# Side-chain changes in a minibinder against a PEP-CTERM protein

A phenylalanine in a serine-phenylalanine-proline loop marked the binding site on the target, a PEP-CTERM protein-sorting domain-containing protein from Burkholderiales. The first and third helices of a 63-residue minibinder both met this ring. All complexes were modeled, and every binding outcome is a prediction drawn from them rather than a measurement.

Target sequence: MEITMKLHHTLLASATLFACLAVQAQTVSITPSLSNVNLGDTFSVDVAATGFPDKIFGGGYNLAFDPAILQLNAITIPASWEFATSTGLLDPASGTVSDVYFNTFVAPIKGDFLTATLQFTAVGSGTSAISVSESGSFPFGNELGNPVAVTYVNGSVNVAAVPEPSSLTLMLAGVACMGLIGWRKRA

Starting binder: NLFLRMLRIMAKRGNLPEALEEIEELEKDIEEKLEKGEITEHQYKDYMEFLEKLREKIEEQSQ

Backbone model:
């Protein structure tokens, strides 16, 4: 009797924990979840929605990144979001973008869809998150105009220091340049 | 939530006079929130732009 009651408590607690870990089918995530780049590279990641069971007219979110490591060059919202869109308010000093939003009047969408593509330049070596989080001002809304609970999943970017050109490569290029200059003077 | 109210107007797509009245009500609420400092000027502009586009779209559908 007591063991059975304890087992029910454990199952309920375990079920609750599993529900929290898999709380939402609908997810907004940075794709790919990990980018490995070199210092000075320009690269892109997607902010992708997956597993939306009901059609939505639109939504929005906030973005954050480490401005010492990443520089945000552009946010591109697909043209299929034809109604009211914004790439948000960028604060380059804090590495935040507030209230990115996108909407469609004609084609509410469910399932898997693209919300934006982010283009960065790696300006410092190290690791930066690319965080996506709820916008209180522009939540995701379904066809009834009701809020949609969304799980947000961050991405990460590893920026390696640029490998120094080998001394041999630099010497060979330098010798080649001097050789070309000397050859022309003789001619 | 102001944005969800806008989406609800969009979703209903129903009676044009009611939709326009709801938009006018929402515009007044947005103006009040700006005056009270409950939303930023940037958010105010975004909301008002959305409502202007929504009004235009609803009026087009009724023609």
């Amino acid at each position: 009797m007591e063991i059975t009651m304890k087992l029910h408590h454990t199952l309920l607690a375990s079920a609750t924990l599993f529900a929290c870990l898999a709380v939402q089918a609908q997810t907004v995530s940075i794709t790919p979840s990990l980018s490995n780049v070199n210092l000075g590279d320009t690269f892109s990641v997607d902010v992708a929605a997956t597993g939306f069971p009901d059609k939505i007219f639109g939504g929005g979110y906030n973005l954050a990144f480490d401005p010492a490591i990443l520089q945000l060059n552009a946010i591109t919202i697909p043209a299929s979001w034809e109604f009211a869109t914004s790439t948000g308010l960028l604060d380059p000093a804090s590495g935040t973008v507030s209230d990115v939003y996108f909407n469609t009047f004609v084609a509410p969408i469910k399932g898997d869809f693209l919300t934006a593509t982010l283009q960065f330049t790696a300006v410092g070596s190290g690791t930066s998150a690319i965080s996506v989080s709820e916008s209180g001002s522009f939540p995701f809304g379904n066809e009834l105009g009701n809020p949609v609970a969304v799980t947000y999943v961050n991405g990460s970017v590893n920026v390696a220091a640029v490998p120094e050109p080998s001394s041999l490569t630099l010497m060979l290029a330098g010798v080649a340049c001097m050789g070309l200059i000397g050859w022309r003077k003789r001619a | 939530n102001l944005f969800l109210r806008m989406l609800r107007i969009m979703a209903k797509r129903g009676n044009l006079p009611e939709a326009l009245e709801e938009i006018e009500e929402l515009e007044k609420d947005i103006e009040e929130k700006l005056e009270k400092g409950e939303i930023t000027e940037h958010q105010y502009k975004d909301y008002m732009e959305f409502l202007e586009k929504l009004r235009e779209k609803i009026e087009e559908q009724s023609q």

Each mutant was made from the running best, initially the starting binder.

## 1. Position 3

The first mutant had glutamine in place of Phe3, a first-helix residue that lay against target Asn103, Phe138 and Pro139. It was predicted to perform better than the starting binder and became the running best. Gln3 kept the two loop contacts and hydrogen-bonded to Asn103, suggesting that an amide suited this partly polar spot.

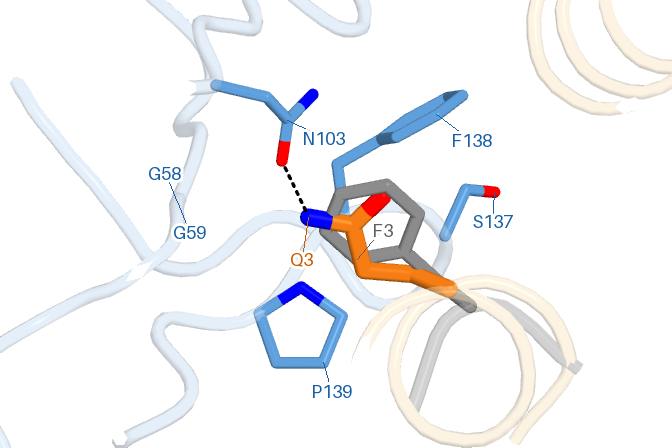
Glutamine (orange) in place of binder Phe3 (gray), with target residues including Asn103, Phe138 and Pro139 in blue. Dashes in these pictures mark polar contacts in a single prediction; the description keeps to bonds found in a majority of the models.

## 2. Positions 4, 53 and 57

Valine stood in place of Leu4, which touched target Pro139 and Pro147. In the third helix, glutamate replaced Lys53 and tryptophan replaced Lys57; both lysines had rested on target Phe83. The predicted interaction suffered greatly, and the changes were dropped. Val4 lost Pro139 and Trp57 lost Phe83, while Glu53 gained a backbone hydrogen bond to target Ala84. Removing two positive charges may have mattered, but no change was isolated.

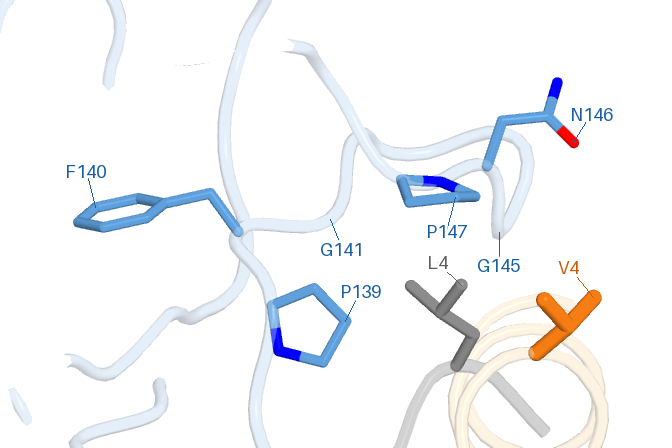
Valine in place of binder Leu4, near target Pro139 and Pro147.

## 3. Positions 4 and 34

This mutant put isoleucine in place of Leu4, beside the same prolines, and phenylalanine in place of Leu34, a second-helix residue without steady target contact. It was predicted to bind about as tightly as the running best and was not kept. Phe34 gained no contact, and Ile4 lost target Pro139, so that loss alone probably did not explain mutant 2.

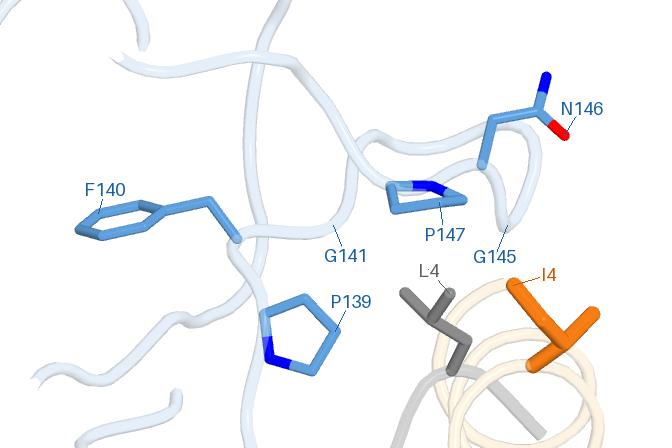
Isoleucine in place of binder Leu4, near target Pro139 and Pro147.

## 4. Positions 7, 42 and 54

Phenylalanine went in place of Leu7, which touched target Phe57 and Gly141 from the first helix. In the third, arginine replaced His42, beside target Leu89, and isoleucine replaced Leu54, beside target Phe83 and Phe105. With these changes, the binder was expected to grip more tightly, and all three were carried forward. Phe7 additionally reached target Gly58 and Asn103, Arg42 kept Leu89, and Ile54 kept only Phe83. A flat ring plausibly suited the backbone left exposed by glycines, although the gain belonged to the set.

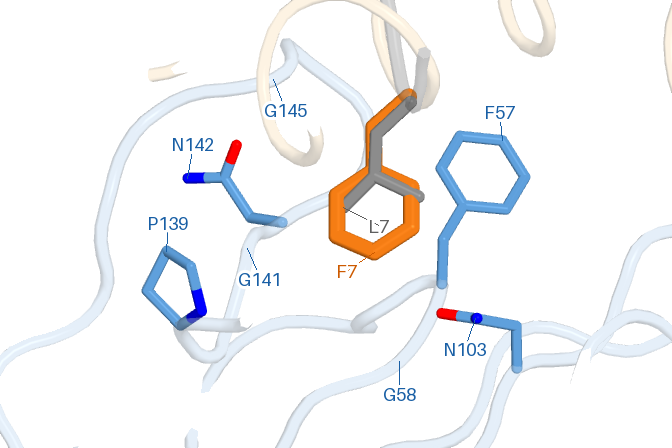
Phenylalanine in place of binder Leu7, near target Phe57, Gly58, Asn103 and Gly141.

## 5. Positions 50 and 57

Glutamine took the place of Phe50, which met target Phe83, Ala84 and Asn103, and isoleucine that of Lys57, which met target Phe83 and Phe105. Against the target, this mutant was predicted to outperform the running best, and it took over. Gln50 retained Phe83 and Ala84 and hydrogen-bonded to Asn103, while Ile57 touched only Phe83. Pairing two amides, or setting a hydrocarbon against the ring, could have helped.

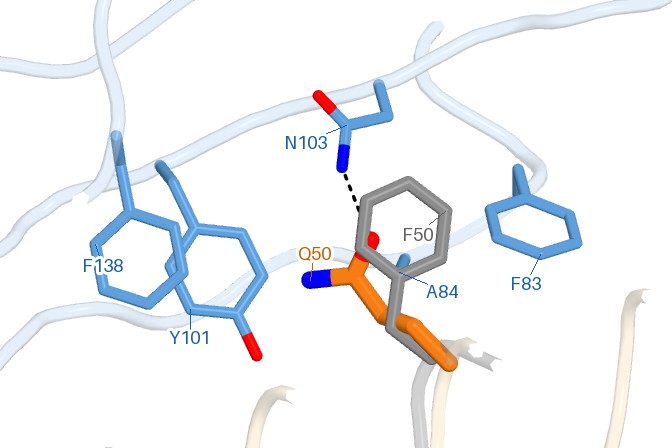
Glutamine in place of binder Phe50, near target Phe83, Ala84 and Asn103.

## 6. Position 8

Valine went in place of Arg8, which hydrogen-bonded to the backbone of target Gly145. The modeled interaction suffered, so arginine stayed. Val8 still touched Gly145, but its side chain could not donate a hydrogen bond, the likely cost.

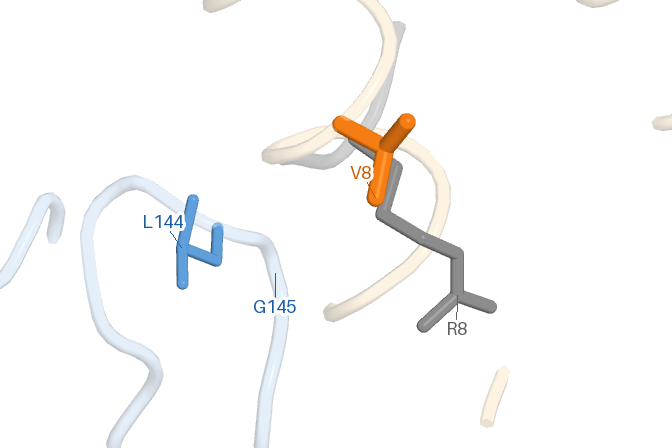
Valine in place of binder Arg8, near target Leu144 and Gly145.

## 7. Positions 38 and 46

Lysine stood in place of Glu38, a loop residue with no steady target contact, and glycine in place of Asp46, which hydrogen-bonded to target Tyr101 and touched Phe138. Predicted binding was about as tight as before, and neither change was kept. Lys38 found no partner and Gly46 only grazed Tyr101, suggesting that the aspartate's contacts added little.

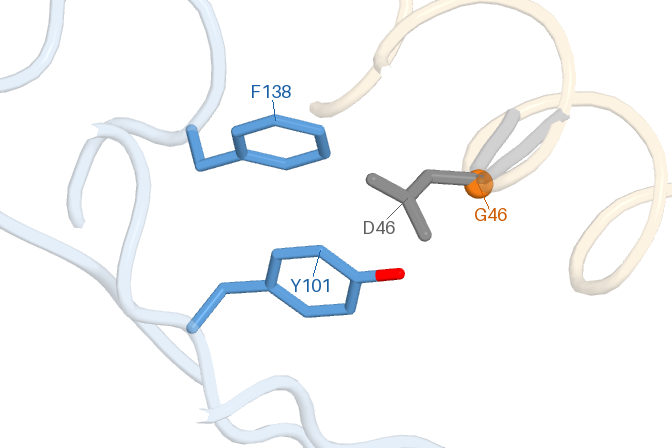
Glycine in place of binder Asp46, near target Tyr101 and Phe138.

## 8. Positions 3, 11 and 42

Methionine went in place of Gln3, beside target Phe138, and glutamate in place of Ala11, beside target Leu144. Lysine replaced Arg42, which by now hydrogen-bonded to target Ser86 and the Gly88 backbone. The binder was then expected to grip more loosely, and the mutant was discarded. Met3 kept Phe138, Glu11 approached target Glu143, and Lys42 lost both hydrogen bonds. Repulsion between the glutamates or loss of arginine's forked donor group could explain the result.

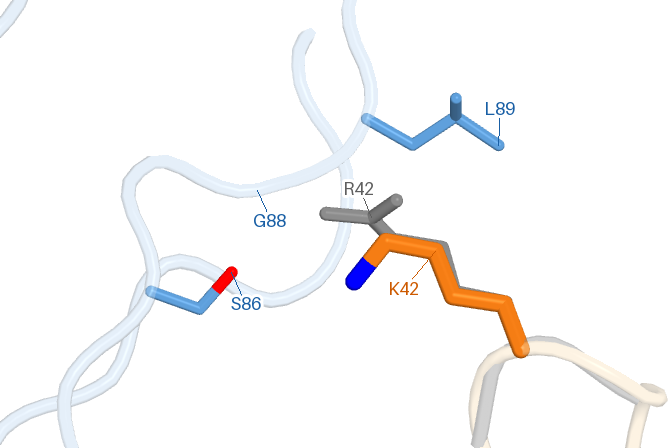
Lysine in place of binder Arg42, near target Ser86, Gly88 and Leu89.

## 9. Positions 4, 13 and 43

This mutant had alanine in place of Leu4, at the target prolines; isoleucine in place of Arg13, which grazed target Phe105; and tyrosine in place of Gln43, which hydrogen-bonded to target Asp99 and Ser137. It was predicted to perform worse than the running best and was dropped. Ala4 kept only Pro147, Ile13 leaned on Phe105, and Tyr43 lost the Ser137 bond despite broader packing. Binder Arg42 also lost its hydrogen bonds, so polar losses may have outweighed the added packing.

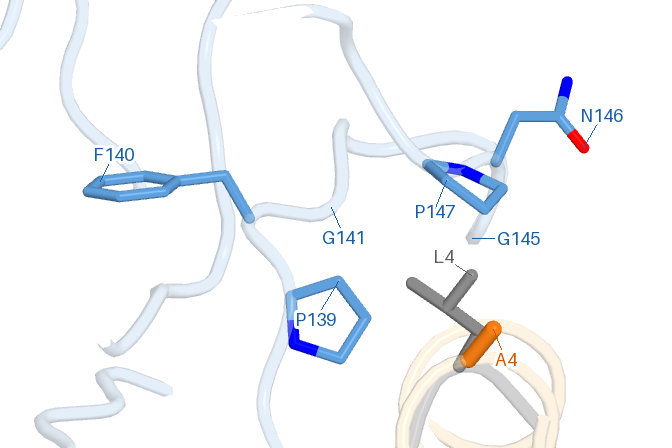
Alanine in place of binder Leu4, near target Pro139 and Pro147.

## 10. Position 46

Glycine in place of Asp46, the partner of target Tyr101 and Phe138, was next tested alone. The predicted interaction was essentially unaffected, and aspartate remained. Gly46 again scarcely reached Tyr101, supporting the inference that this side chain was dispensable.

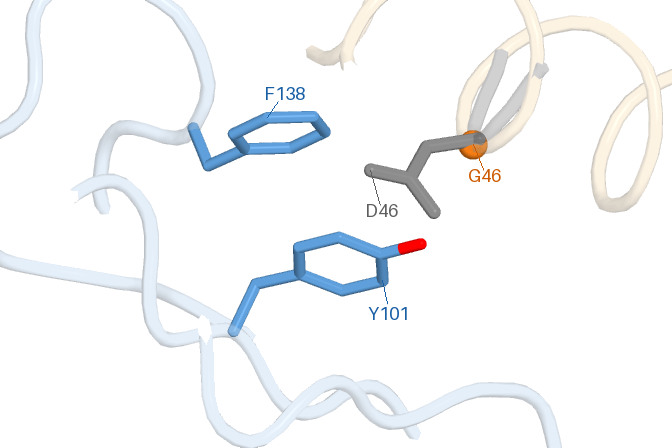
Glycine in place of binder Asp46, beside target Tyr101 and Phe138.

## 11. Positions 11, 46 and 50

Tyrosine stood in place of Ala11, glutamate in place of Asp46, and arginine in place of Gln50. Their respective target partners had included Leu144, Tyr101 and Asn103. The mutant was predicted to bind far less tightly and was rejected. Tyr11 added target Glu143, Glu46 kept the Tyr101 hydrogen bond, and Arg50 kept the Asn103 bond while spreading onto target Tyr101 and Phe138. These contacts did not explain the decline, though crowding or a partly buried charge might have.

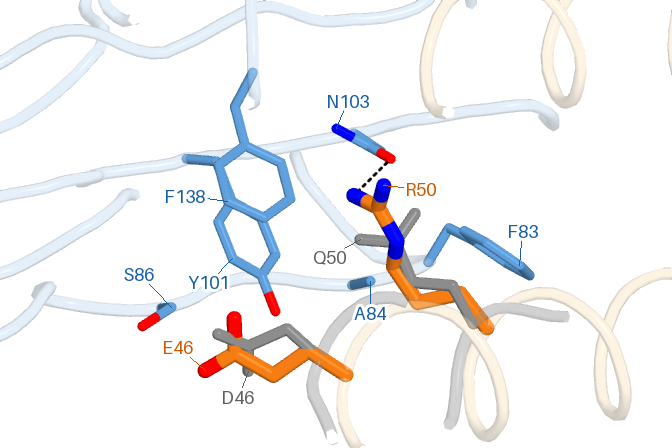
Arginine in place of binder Gln50 and glutamate in place of Asp46, near target Phe83, Tyr101, Asn103 and Phe138.

## 12. Positions 1 and 13

Serine went in place of Asn1, which hydrogen-bonded to the target Gly136 backbone and touched Pro139, and alanine in place of Arg13, near target Phe105. Once these changes were made, the predicted grip loosened, and neither was kept. Ala13 touched Phe105, but Ser1 hardly reached either partner, perhaps being too short to hold that loop.

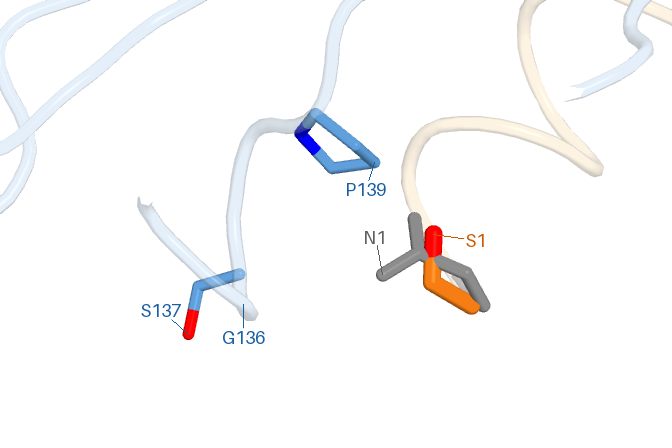
Serine in place of binder Asn1, near target Gly136, Ser137 and Pro139.

## 13. Positions 4, 7 and 8

Methionine took the place of Leu4, at the target prolines, and tryptophan that of Arg8, at target Gly145. Glutamate replaced Phe7, which covered target Phe57, Gly58, Asn103, Phe105 and Gly141. In the predictions this mutant performed worse, leaving the running best unchanged. Met4 spread along the target loop, but Glu7 kept only the two phenylalanines and Trp8 lost the backbone hydrogen bond. A carboxylate was probably a poor match for those rings.

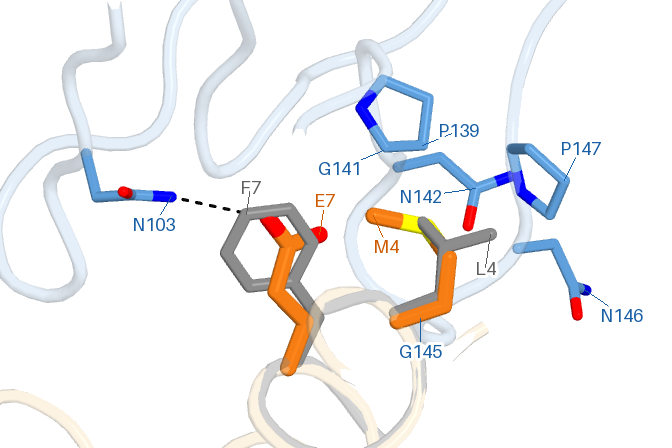
Glutamate in place of binder Phe7 and methionine in place of Leu4, near target Asn103, Pro139, Gly141 and Pro147.

## 14. Position 7

Glutamine in place of Phe7 was a single change over that same aromatic and glycine patch. The computed interaction suffered, and phenylalanine stayed. Gln7 touched target Phe57 and hydrogen-bonded to Asn103, as did binder Gln3, while binder Gln50 lost its own Asn103 bond. The new bonds apparently could not replace the ring's broad packing.

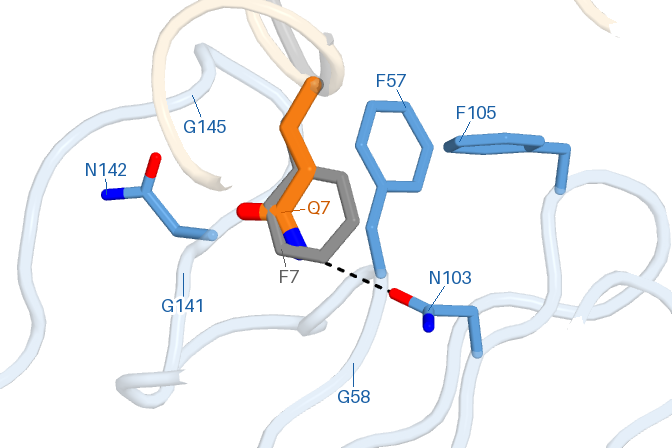
Glutamine in place of binder Phe7, near target Phe57, Gly58, Asn103 and Phe105.

## 15. Positions 4, 7 and 53

Isoleucine went in place of Leu4, at the target prolines, and leucine in place of Phe7, over the target Phe57 patch. Glutamate replaced Lys53, which lay against target Phe83 and hydrogen-bonded to its backbone. The mutant was predicted to bind far less tightly and was discarded. It could not be placed reliably on the target, so no contacts could be read. Glu53, shared with mutant 2, was a suspect but was never tested alone.

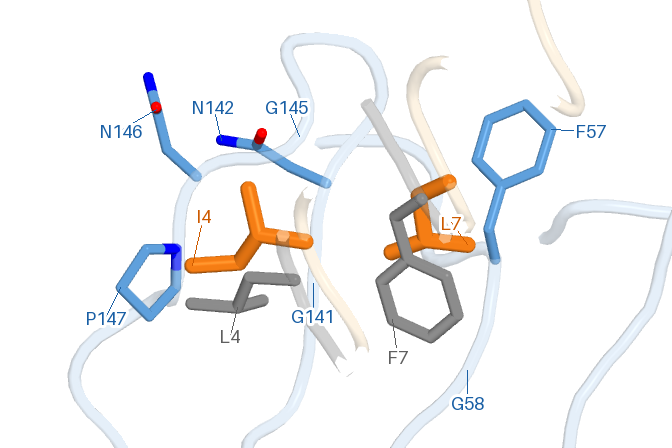
Leucine in place of binder Phe7 and isoleucine in place of Leu4, with target Phe57, Gly58, Gly141 and Pro147.

## What the predictions favored

Mutant 5 was the overall best, predicted to bind far better than the start. It carried Gln3, Phe7, Arg42, Gln50, Ile54 and Ile57.

Final binder: NLQLRMFRIMAKRGNLPEALEEIEELEKDIEEKLEKGEITERQYKDYMEQLEKIREIIEEQSQ

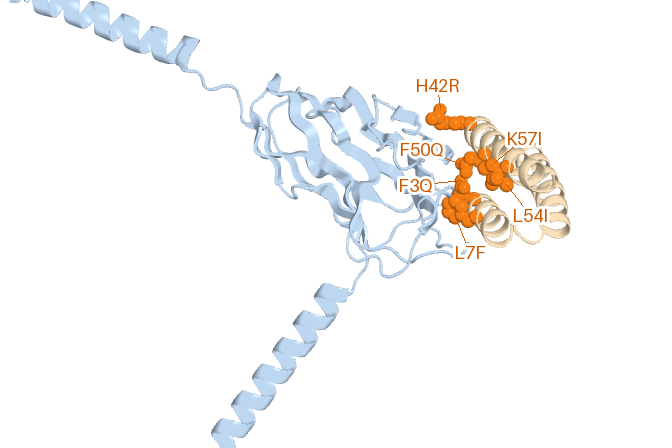
The final complex, with the target pale blue, the binder pale orange and the changed side chains as orange spheres.

On the binder's first helix, the predictions favored an aromatic ring at position 7 over target Phe57 and the nearby glycines, glutamine over phenylalanine at 3, and a long hydrogen-bond donor at 8. Combined changes gave less direct support for Asn1, a small residue at 11, and hydrogen-bonding Arg42, Gln43 and Gln50, with Lys53, Ile54 and Ile57 gathered around target Phe83. Binder position 46 tolerated glycine, and position 4 tolerated isoleucine. The predictions disfavored polar replacements for Phe7 and, in combinations, glutamate at 53, acidic or bulky residues at 11, and arginine at 50.